Engineer: The target is a Limosilactobacillus head-tail connector protein: MADEQQISTEDMLDYLNLDETPENKAVVDVTLKASQSWLQSAINENLSASVLNADDDYITAVKALASAMFYDRTLANGVPLGVKMLITILQGRYDKWPNNQNIKDSDTKPTNSKM

The starting binder is a nanobody: QVQLVESGGGLVQAGGSLRLSCAASGRTGSLAAMGWFRQAQGKEREFVATIITLSDRTYYTNSVKGRFTISRDDATNTVYLQMNSLKPEDTAIYYCAAIDLSGSPTVRVPSSYNYWGQGTQVTVSS

Predicted starting complex, target first:
């Protein structure tokens, strides 16, 4: 099993160079959890947290999206281009990923696979 | 702060097609998912289809796969449900719904959805 990297609220506060106040912790906790969860759904809802947290591109995307949401909760300026590029890479990497790491011949054709 | 307006419901013969539309207005930049639920007479509201705005990845309930297609027009914040090969069991009130980025990505569960339209009746006669 690949090593899992879990992004903590404290790690994200340090990344953003923010004081560990209750207000900052509450906002960062919500945005971090939302970013992790929505990126999973955007990539492939069947991926486990352990698979995703071992992927450095996923971790980078989580930090970037959480940062954008922290400073612009409504994403009025849109999703950062770097996040969109990482989603495209991650979708390609996991497009045919089954419910586990073993790609089974009986389940290799997801609906949105290559034309 | 988001309003959803549905259109396109009606009466159709079995085997026919119908296209539902859902236009979102207001602060739509925060929407993470837009989708459709349906509720038949005497039954619970059930998930039909959803599209994730970050990636346009789609999710469907099994009974509609291959017959229904959800799509999104980003420029107009409109989501469509193309319903082909309609069956009498597809008869229901169809609701457009949306999840805010702060919400849960459990897209198949009605309680995850922050915004709902008023519903449009789809009736499929045998």
């Amino acid at each position: 099993m690949a090593d899992e990297q879990q992004i903590s609220t404290e790690d994200m506060l340090d990344y953003l160079n923010l004081d560990e106040t209750p207000e900052n912790k509450a906002v960062v906790d919500v945005t971090l959890k939302a970013s992790q969860s929505w990126l999973q759904s955007a990539i492939n809802e069947n991926l486990s947290a352990s698979v995703l947290n071992a992927d450095d591109d996923y971790i980078t995307a989580v930090k970037a999206l959480a940062s954008a949401m922290f400073y612009d909760r409504t994403l009025a300026n849109g999703v950062p281009l770097g996040v969109k590029m990482l989603i495209t890479i991650l979708q390609g990497r996991y497009d045919k990923w089954p419910n586990n790491q073993n790609i089974k011949d009986s389940d290799t054709k997801p609906t949105n696979s290559k034309m | 702060q988001v309003q959803l307006v549905e259109s396109g419901g009606g009466l159709v013969q079995a085997g026919g097609s119908l296209r539902l539309s859902c236009a979102a207005s207001g602060r739509t930049g925060s929407l993470a998912a837009m989708g459709w639920f349906r509720q038949a007479q005497g039954k619970e509201r059930e998930f039909v289809a959803t599209i994730i705005t970050l990636s346009d990845r789609t999710y469907y309930t099994n009974s509609v796969k291959g017959r229904f297609t959800i799509s999104r027009d980003d420029a107009t914040n409109t989501v469509y449900l193309q319903m082909n090969s309609l069956k009498p069991e597809d008869t229901a009130i169809y609701y457009c719904a949306a999840i805010d980025l702060s919400g849960s990505p459990t897209v198949r569960v009605p309680s995850s959805y922050n915004y709902w339209g008023q519903g449009t009746q789809v009736t499929v006669s045998s």

Where do they meet?

Analyst: The binder's CDR loops surround target W38, on a helix that also presents S41 and A42. Target loops flank it, bearing E45, T74 and L75. Numbering runs sequentially along each chain, without an antibody scheme. All structures and outcomes here are computed, with no experimental backing.

Engineer: Is the variant with Y59->K and L101->F an improvement or a regression?

Analyst: A predicted improvement, and it becomes the running best. Binder K59 trades tyrosine's hydrogen bonds to the backbone of target S41 and E45 for a salt bridge with E45. Binder F101, like leucine, lies against target W38 and L75. Its broader ring may suit them, but this variant cannot separate the edits.

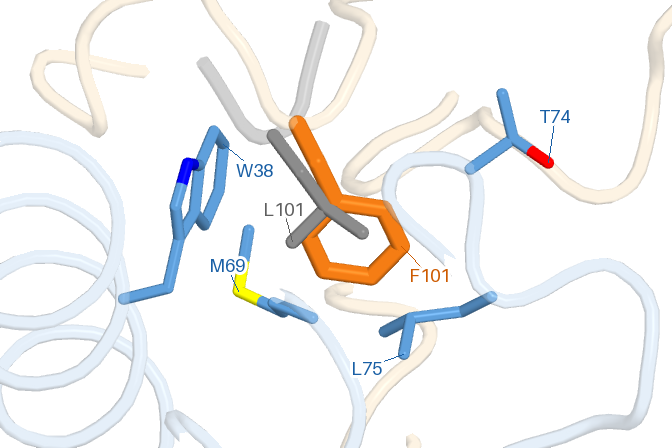
Binder L101->F beside target W38, M69, T74 and L75, with the old side chain gray, the new one orange and target residues blue. Each close-up shows one of several predicted models, with close polar atoms joined by dashes; a bond that most other predictions lack is treated as absent in the text.

Engineer: Do G29->H, I52->Y and S104->D weaken or strengthen binding?

Analyst: They weaken predicted binding. Binder H29 reaches target A76 and G78, where glycine only grazes L75. Binder position 52 exchanges target A42 for W38 and S41, while 104 stays peripheral. These contacts identify no clear cause.

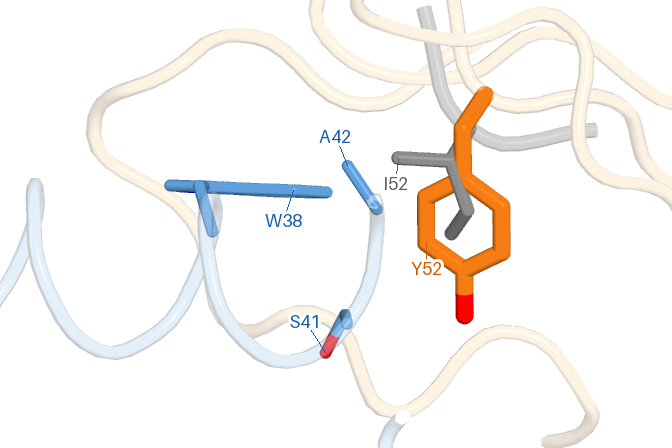
Binder I52->Y beside target W38, S41 and A42.

Engineer: What is the expected effect of S30->M?

Analyst: It is expected to enhance binding greatly, and is carried forward. In CDR1, serine rests against target T74. Methionine reaches target V79, and its backbone hydrogen-bonds to that of T74. Binder L54 also gains target L39. The longer, nonpolar side chain plausibly buries more hydrophobic surface.

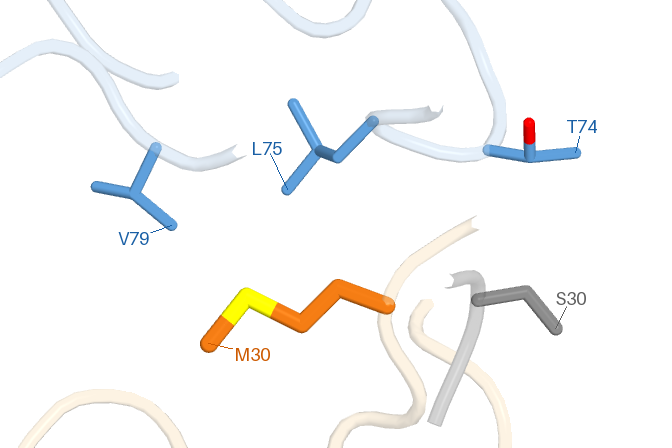
Binder S30->M beside target T74, L75 and V79.

Engineer: Weaker or stronger with F101->R?

Analyst: Much weaker, as predicted. Binder F101, in CDR3, nestles against target W38, M69 and L75, whereas the arginine variant has no reliable placement. That hydrophobic patch probably tolerates a charge poorly.

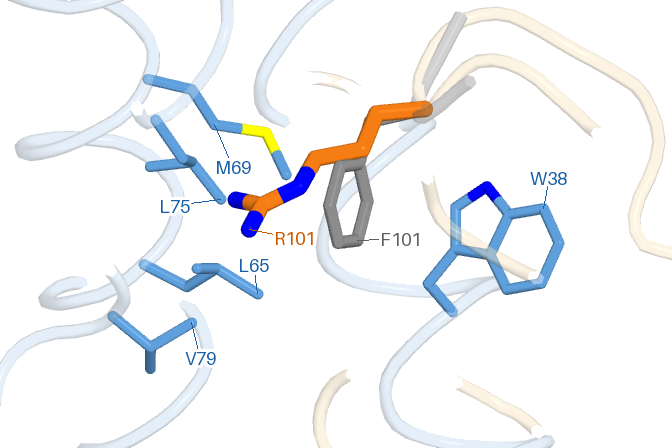
Binder F101->R, laid onto the earlier design's pose, beside target W38, L65, M69, L75 and V79.

Engineer: Is L54->I an improvement or a regression over the running best?

Analyst: A large predicted regression. Either side chain at this CDR2 position touches target W38, L39, A42, V79 and I87. Binder S55 loses its hydrogen bond to the target A42 backbone, though binder R57 gains one there and a salt bridge with target D95. Branching nearer the backbone may disturb the loop, but the contacts hardly explain so large a drop.

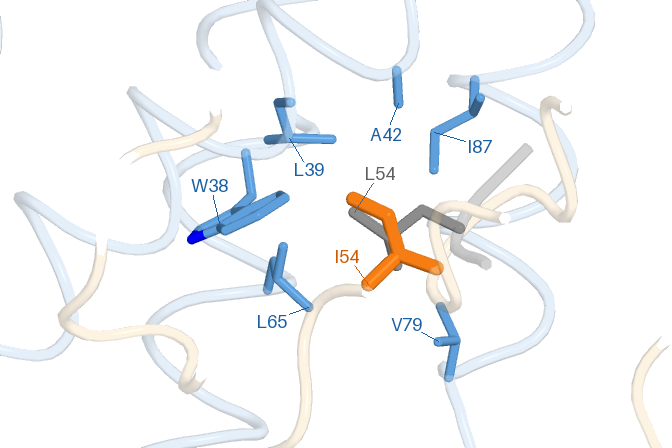
Binder L54->I beside target W38, L39, A42, L65, V79 and I87.

Engineer: Do K59->Y and V109->T weaken or strengthen binding?

Analyst: They weaken modelled binding. Binder Y59 regains its hydrogen bonds to target S41 and E45, and the E45 salt bridge passes to binder R108. Binder position 109 has no lasting contact either way. Binder M30 loses target V79 and its backbone bond to T74, and binder L54 loses target L39. Neither edit can be blamed alone.

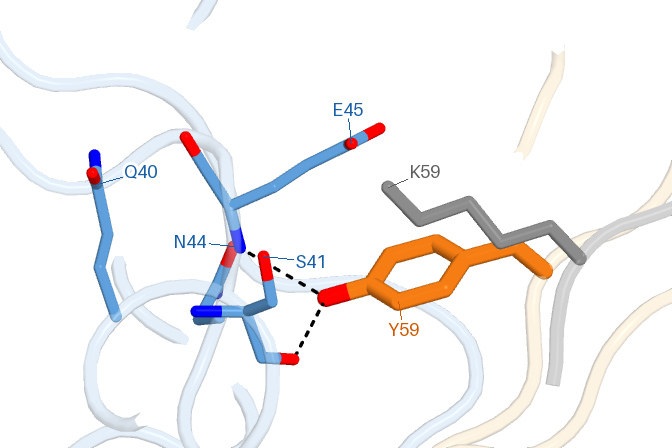
Binder K59->Y beside target Q40, S41, N44 and E45.

Engineer: What should I expect from L54->F with S55->N?

Analyst: Sharply diminished binding is expected. In the running best, binder L54 fits among hydrophobic target residues and binder S55 bonds to the target A42 backbone. With both enlarged, no dependable bound arrangement emerges, perhaps because space is tight.

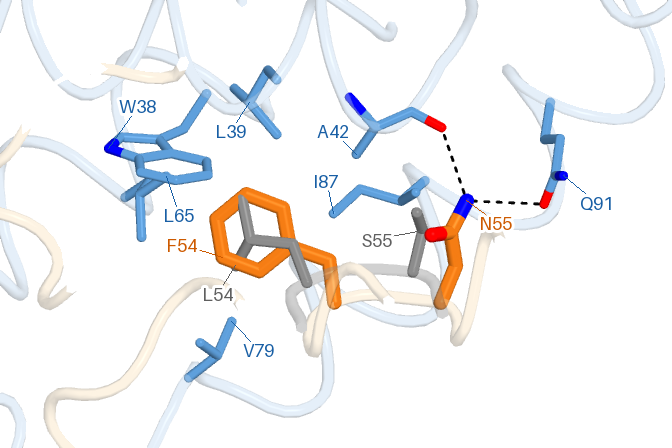
Binder L54->F and S55->N beside target W38, L39, A42, L65, V79, I87 and Q91.

Engineer: Weaker or stronger: the binder with F101->Y?

Analyst: Predicted weaker. Tyrosine keeps phenylalanine's contacts with target W38, M69 and L75, while binder M30 moves from target V79 to T74. The added hydroxyl may be costly to bury in such nonpolar surroundings.

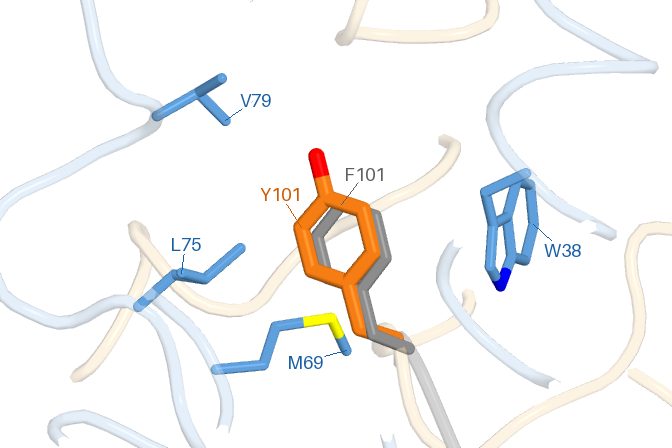
Binder F101->Y beside target W38, M69, L75 and V79.

Engineer: Are S55->A, D100->Q and F101->L together an improvement or a regression?

Analyst: A large computed regression. Binder A55 lacks the hydroxyl that bonds to target A42 and touches I87 instead. Binder L101 keeps target M69 and its backbone bond to W38, but stops packing against W38 and L75. Binder position 100 stays marginal. The losses at 55 and 101 could both contribute.

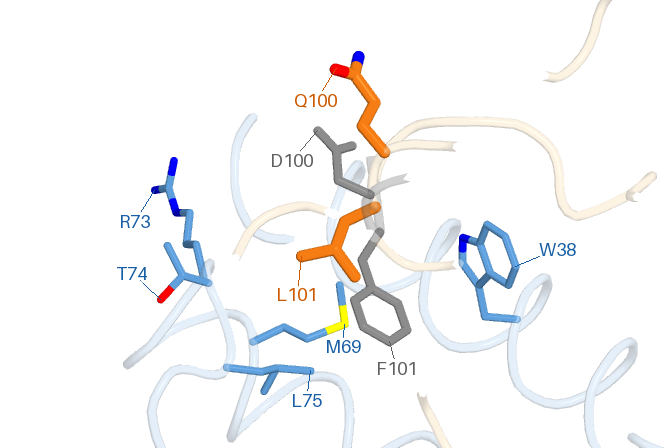
Binder F101->L and D100->Q beside target W38, M69, R73, T74 and L75.

Engineer: Do K59->Y and N114->Q weaken or strengthen binding?

Analyst: Neither; predicted binding is about steady, and the running best stands. Binder Y59 again swaps a salt bridge for hydrogen bonds to the backbone of target S41 and E45, while binder R108 pairs with E45. That looks like an even trade. Binder position 114 has no persistent target contact with either side chain.

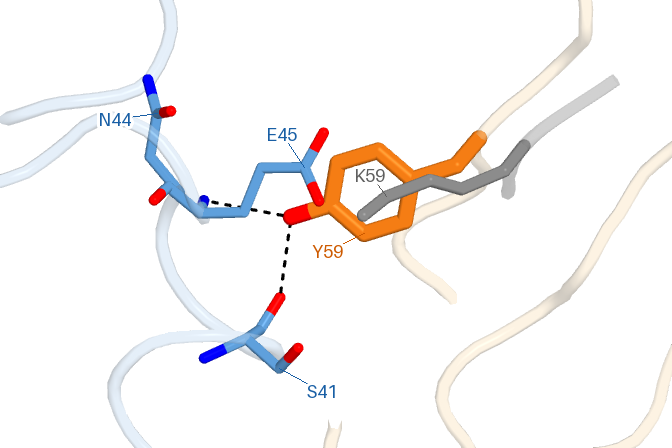
Binder K59->Y beside target S41, N44 and E45.

Engineer: What is the expected effect of R27->Y, A33->V and P105->V?

Analyst: They are expected to diminish binding. Binder Y27 largely gives up arginine's contact with target T74. Both valines keep their predecessors' contacts around target W38, but binder G103 loses its backbone hydrogen bond to that residue. Proline's rigidity may help shape CDR3, though its role is not isolated here.

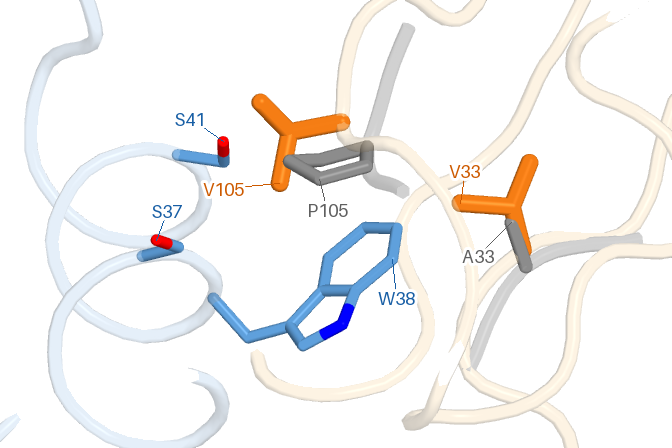
Binder P105->V and A33->V beside target S37, W38 and S41.

Engineer: Weaker or stronger with A32->G, K59->Y and N114->Q?

Analyst: Predicted stronger, and all three enter the running best. Binder Y59 again bonds to target S41 and E45, and binder Q114 stays off the interface. Since those two edits alone come out level, A32->G appears to make the difference. Glycine only brushes target W38, where alanine presses against it. Binder F101 gains a backbone hydrogen bond to target R73, while binder M30 gives up target V79 and its backbone bond, settling against T74. Removing the methyl may let the loops seat differently.

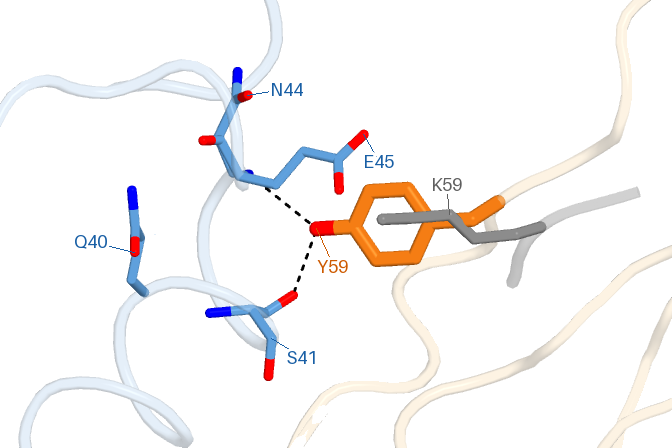
Binder K59->Y beside target Q40, S41, N44 and E45.

Engineer: Is F101->L on its own an improvement or a regression?

Analyst: A predicted regression. Phenylalanine spans target W38, M69, T74 and L75. Leucine retains only W38, and the backbone bond to target R73 disappears. This single edit suggests that the aromatic ring covers the patch better.

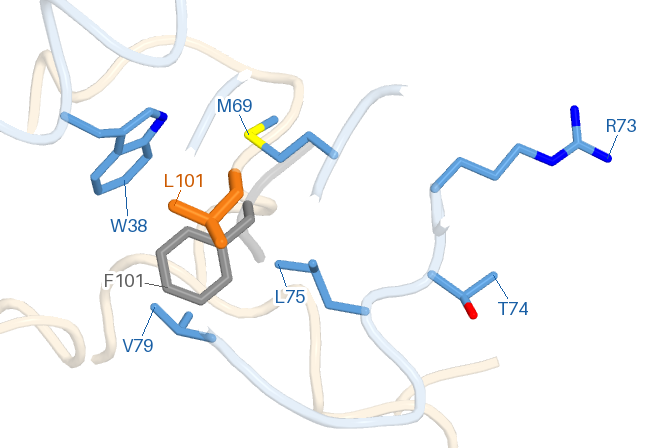
Binder F101->L beside target W38, M69, R73, T74, L75 and V79.

Engineer: Do I99->P and S102->L weaken or strengthen binding?

Analyst: They greatly weaken predicted binding. Binder position 99 loses target W38, while 102 remains at the fringe. The binder shifts, and its F101 and G103 lose backbone bonds to target R73 and W38, respectively. Proline restricts the backbone and may distort CDR3 here, although the leucine could contribute.

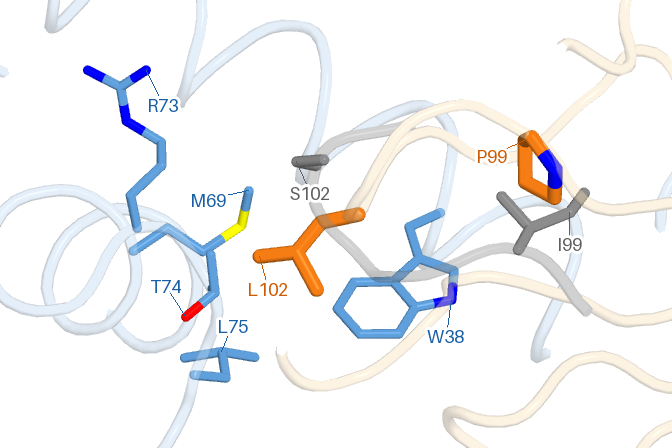
Binder S102->L and I99->P beside target W38, M69, R73, T74 and L75.

Engineer: What is the expected effect of I52->V with P105->N?

Analyst: They are expected to diminish binding substantially. Binder V52 keeps target S41 and A42. Binder N105 gains a hydrogen bond to target S37 but loses proline's contact with W38 and S41. The polar bond may not repay the lost packing, though the smaller valine could matter too.

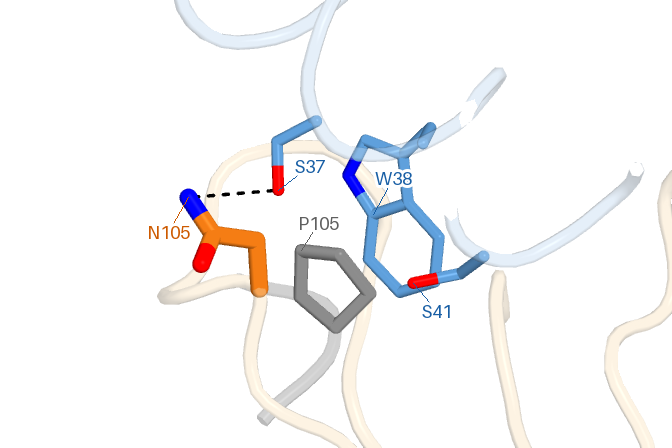
Binder P105->N beside target S37, W38 and S41.

Engineer: Weaker or stronger with R57->M and Y59->R?

Analyst: Weaker, as modelled. Binder M57 only skims the surface, forfeiting arginine's hydrogen bond to target N44 and salt bridge with D95. Binder R59 keeps the bond to target S41 and replaces the one to E45's backbone with a salt bridge. The losses at 57 plausibly outweigh that exchange.

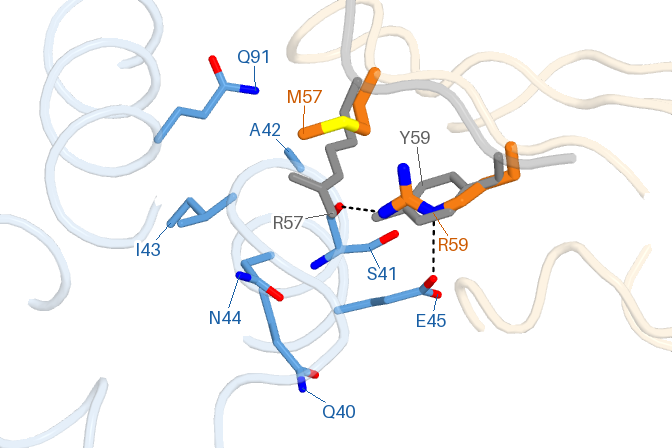
Binder R57->M and Y59->R beside target Q40, S41, A42, I43, N44, E45 and Q91.

Engineer: Is the variant with L54->S, S55->T and R57->K an improvement or a regression?

Analyst: A large predicted regression, with no trustworthy placement on the target. In the running best, these binder positions supply hydrophobic packing and polar bonds to target A42, N44, Q91 and D95. Serine probably leaves leucine's space unfilled, but the edits cannot be judged separately.

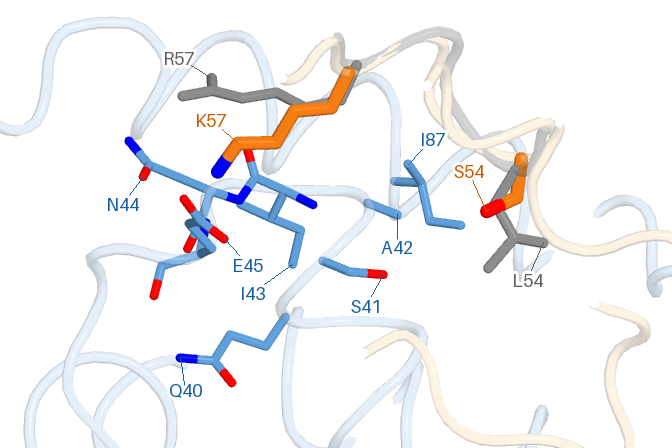
Binder R57->K and L54->S, laid onto the earlier design's pose, beside target Q40, S41, A42, I43, N44, E45 and I87.

Engineer: Which design is best overall?

Analyst: The one carrying S30->M, A32->G, L101->F and N114->Q, with Y59 restored. Its interface is confidently modelled, and it is predicted to bind far better than the start.

Its sequence is: QVQLVESGGGLVQAGGSLRLSCAASGRTGMLGAMGWFRQAQGKEREFVATIITLSDRTYYTNSVKGRFTISRDDATNTVYLQMNSLKPEDTAIYYCAAIDFSGSPTVRVPSSYQYWGQGTQVTVSS

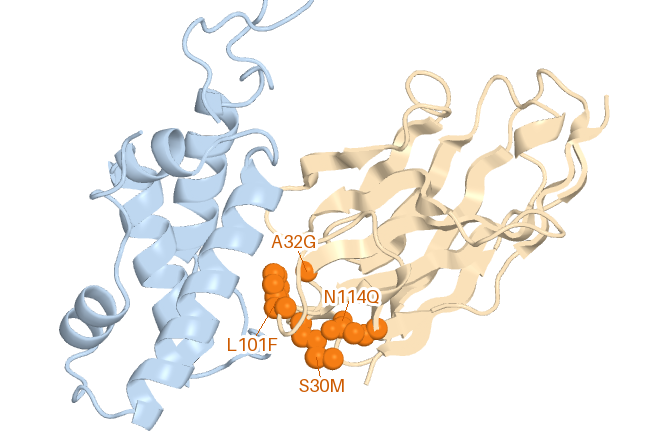
The final complex, with the target pale blue, the binder pale orange and side chains that differ from the start as orange spheres.

Engineer: What does this target want from a binder?

Analyst: The predictions favor nonpolar cover around target W38. Binder A33, I99, F101 and P105 provide it, with backbone hydrogen bonds from F101 and G103. At binder 101, phenylalanine suits the patch of target W38, M69 and L75 better than leucine, tyrosine or arginine. In CDR1, methionine is favored at 30 and, apparently, glycine at 32.

In CDR2, they favor leucine at 54 against target W38, A42, V79 and I87, where even isoleucine fares poorly. The best design also keeps a small hydroxyl at binder 55 for the target A42 backbone and arginine at binder 57 for target N44 and D95, though neither is tested alone. Binder 59 appears to accept tyrosine or lysine opposite target E45.

The predictions argue against added polarity at binder 101 and reshaping 54. Less certainly, because those edits come in combination, they also discourage proline at 99 and removing it from 105.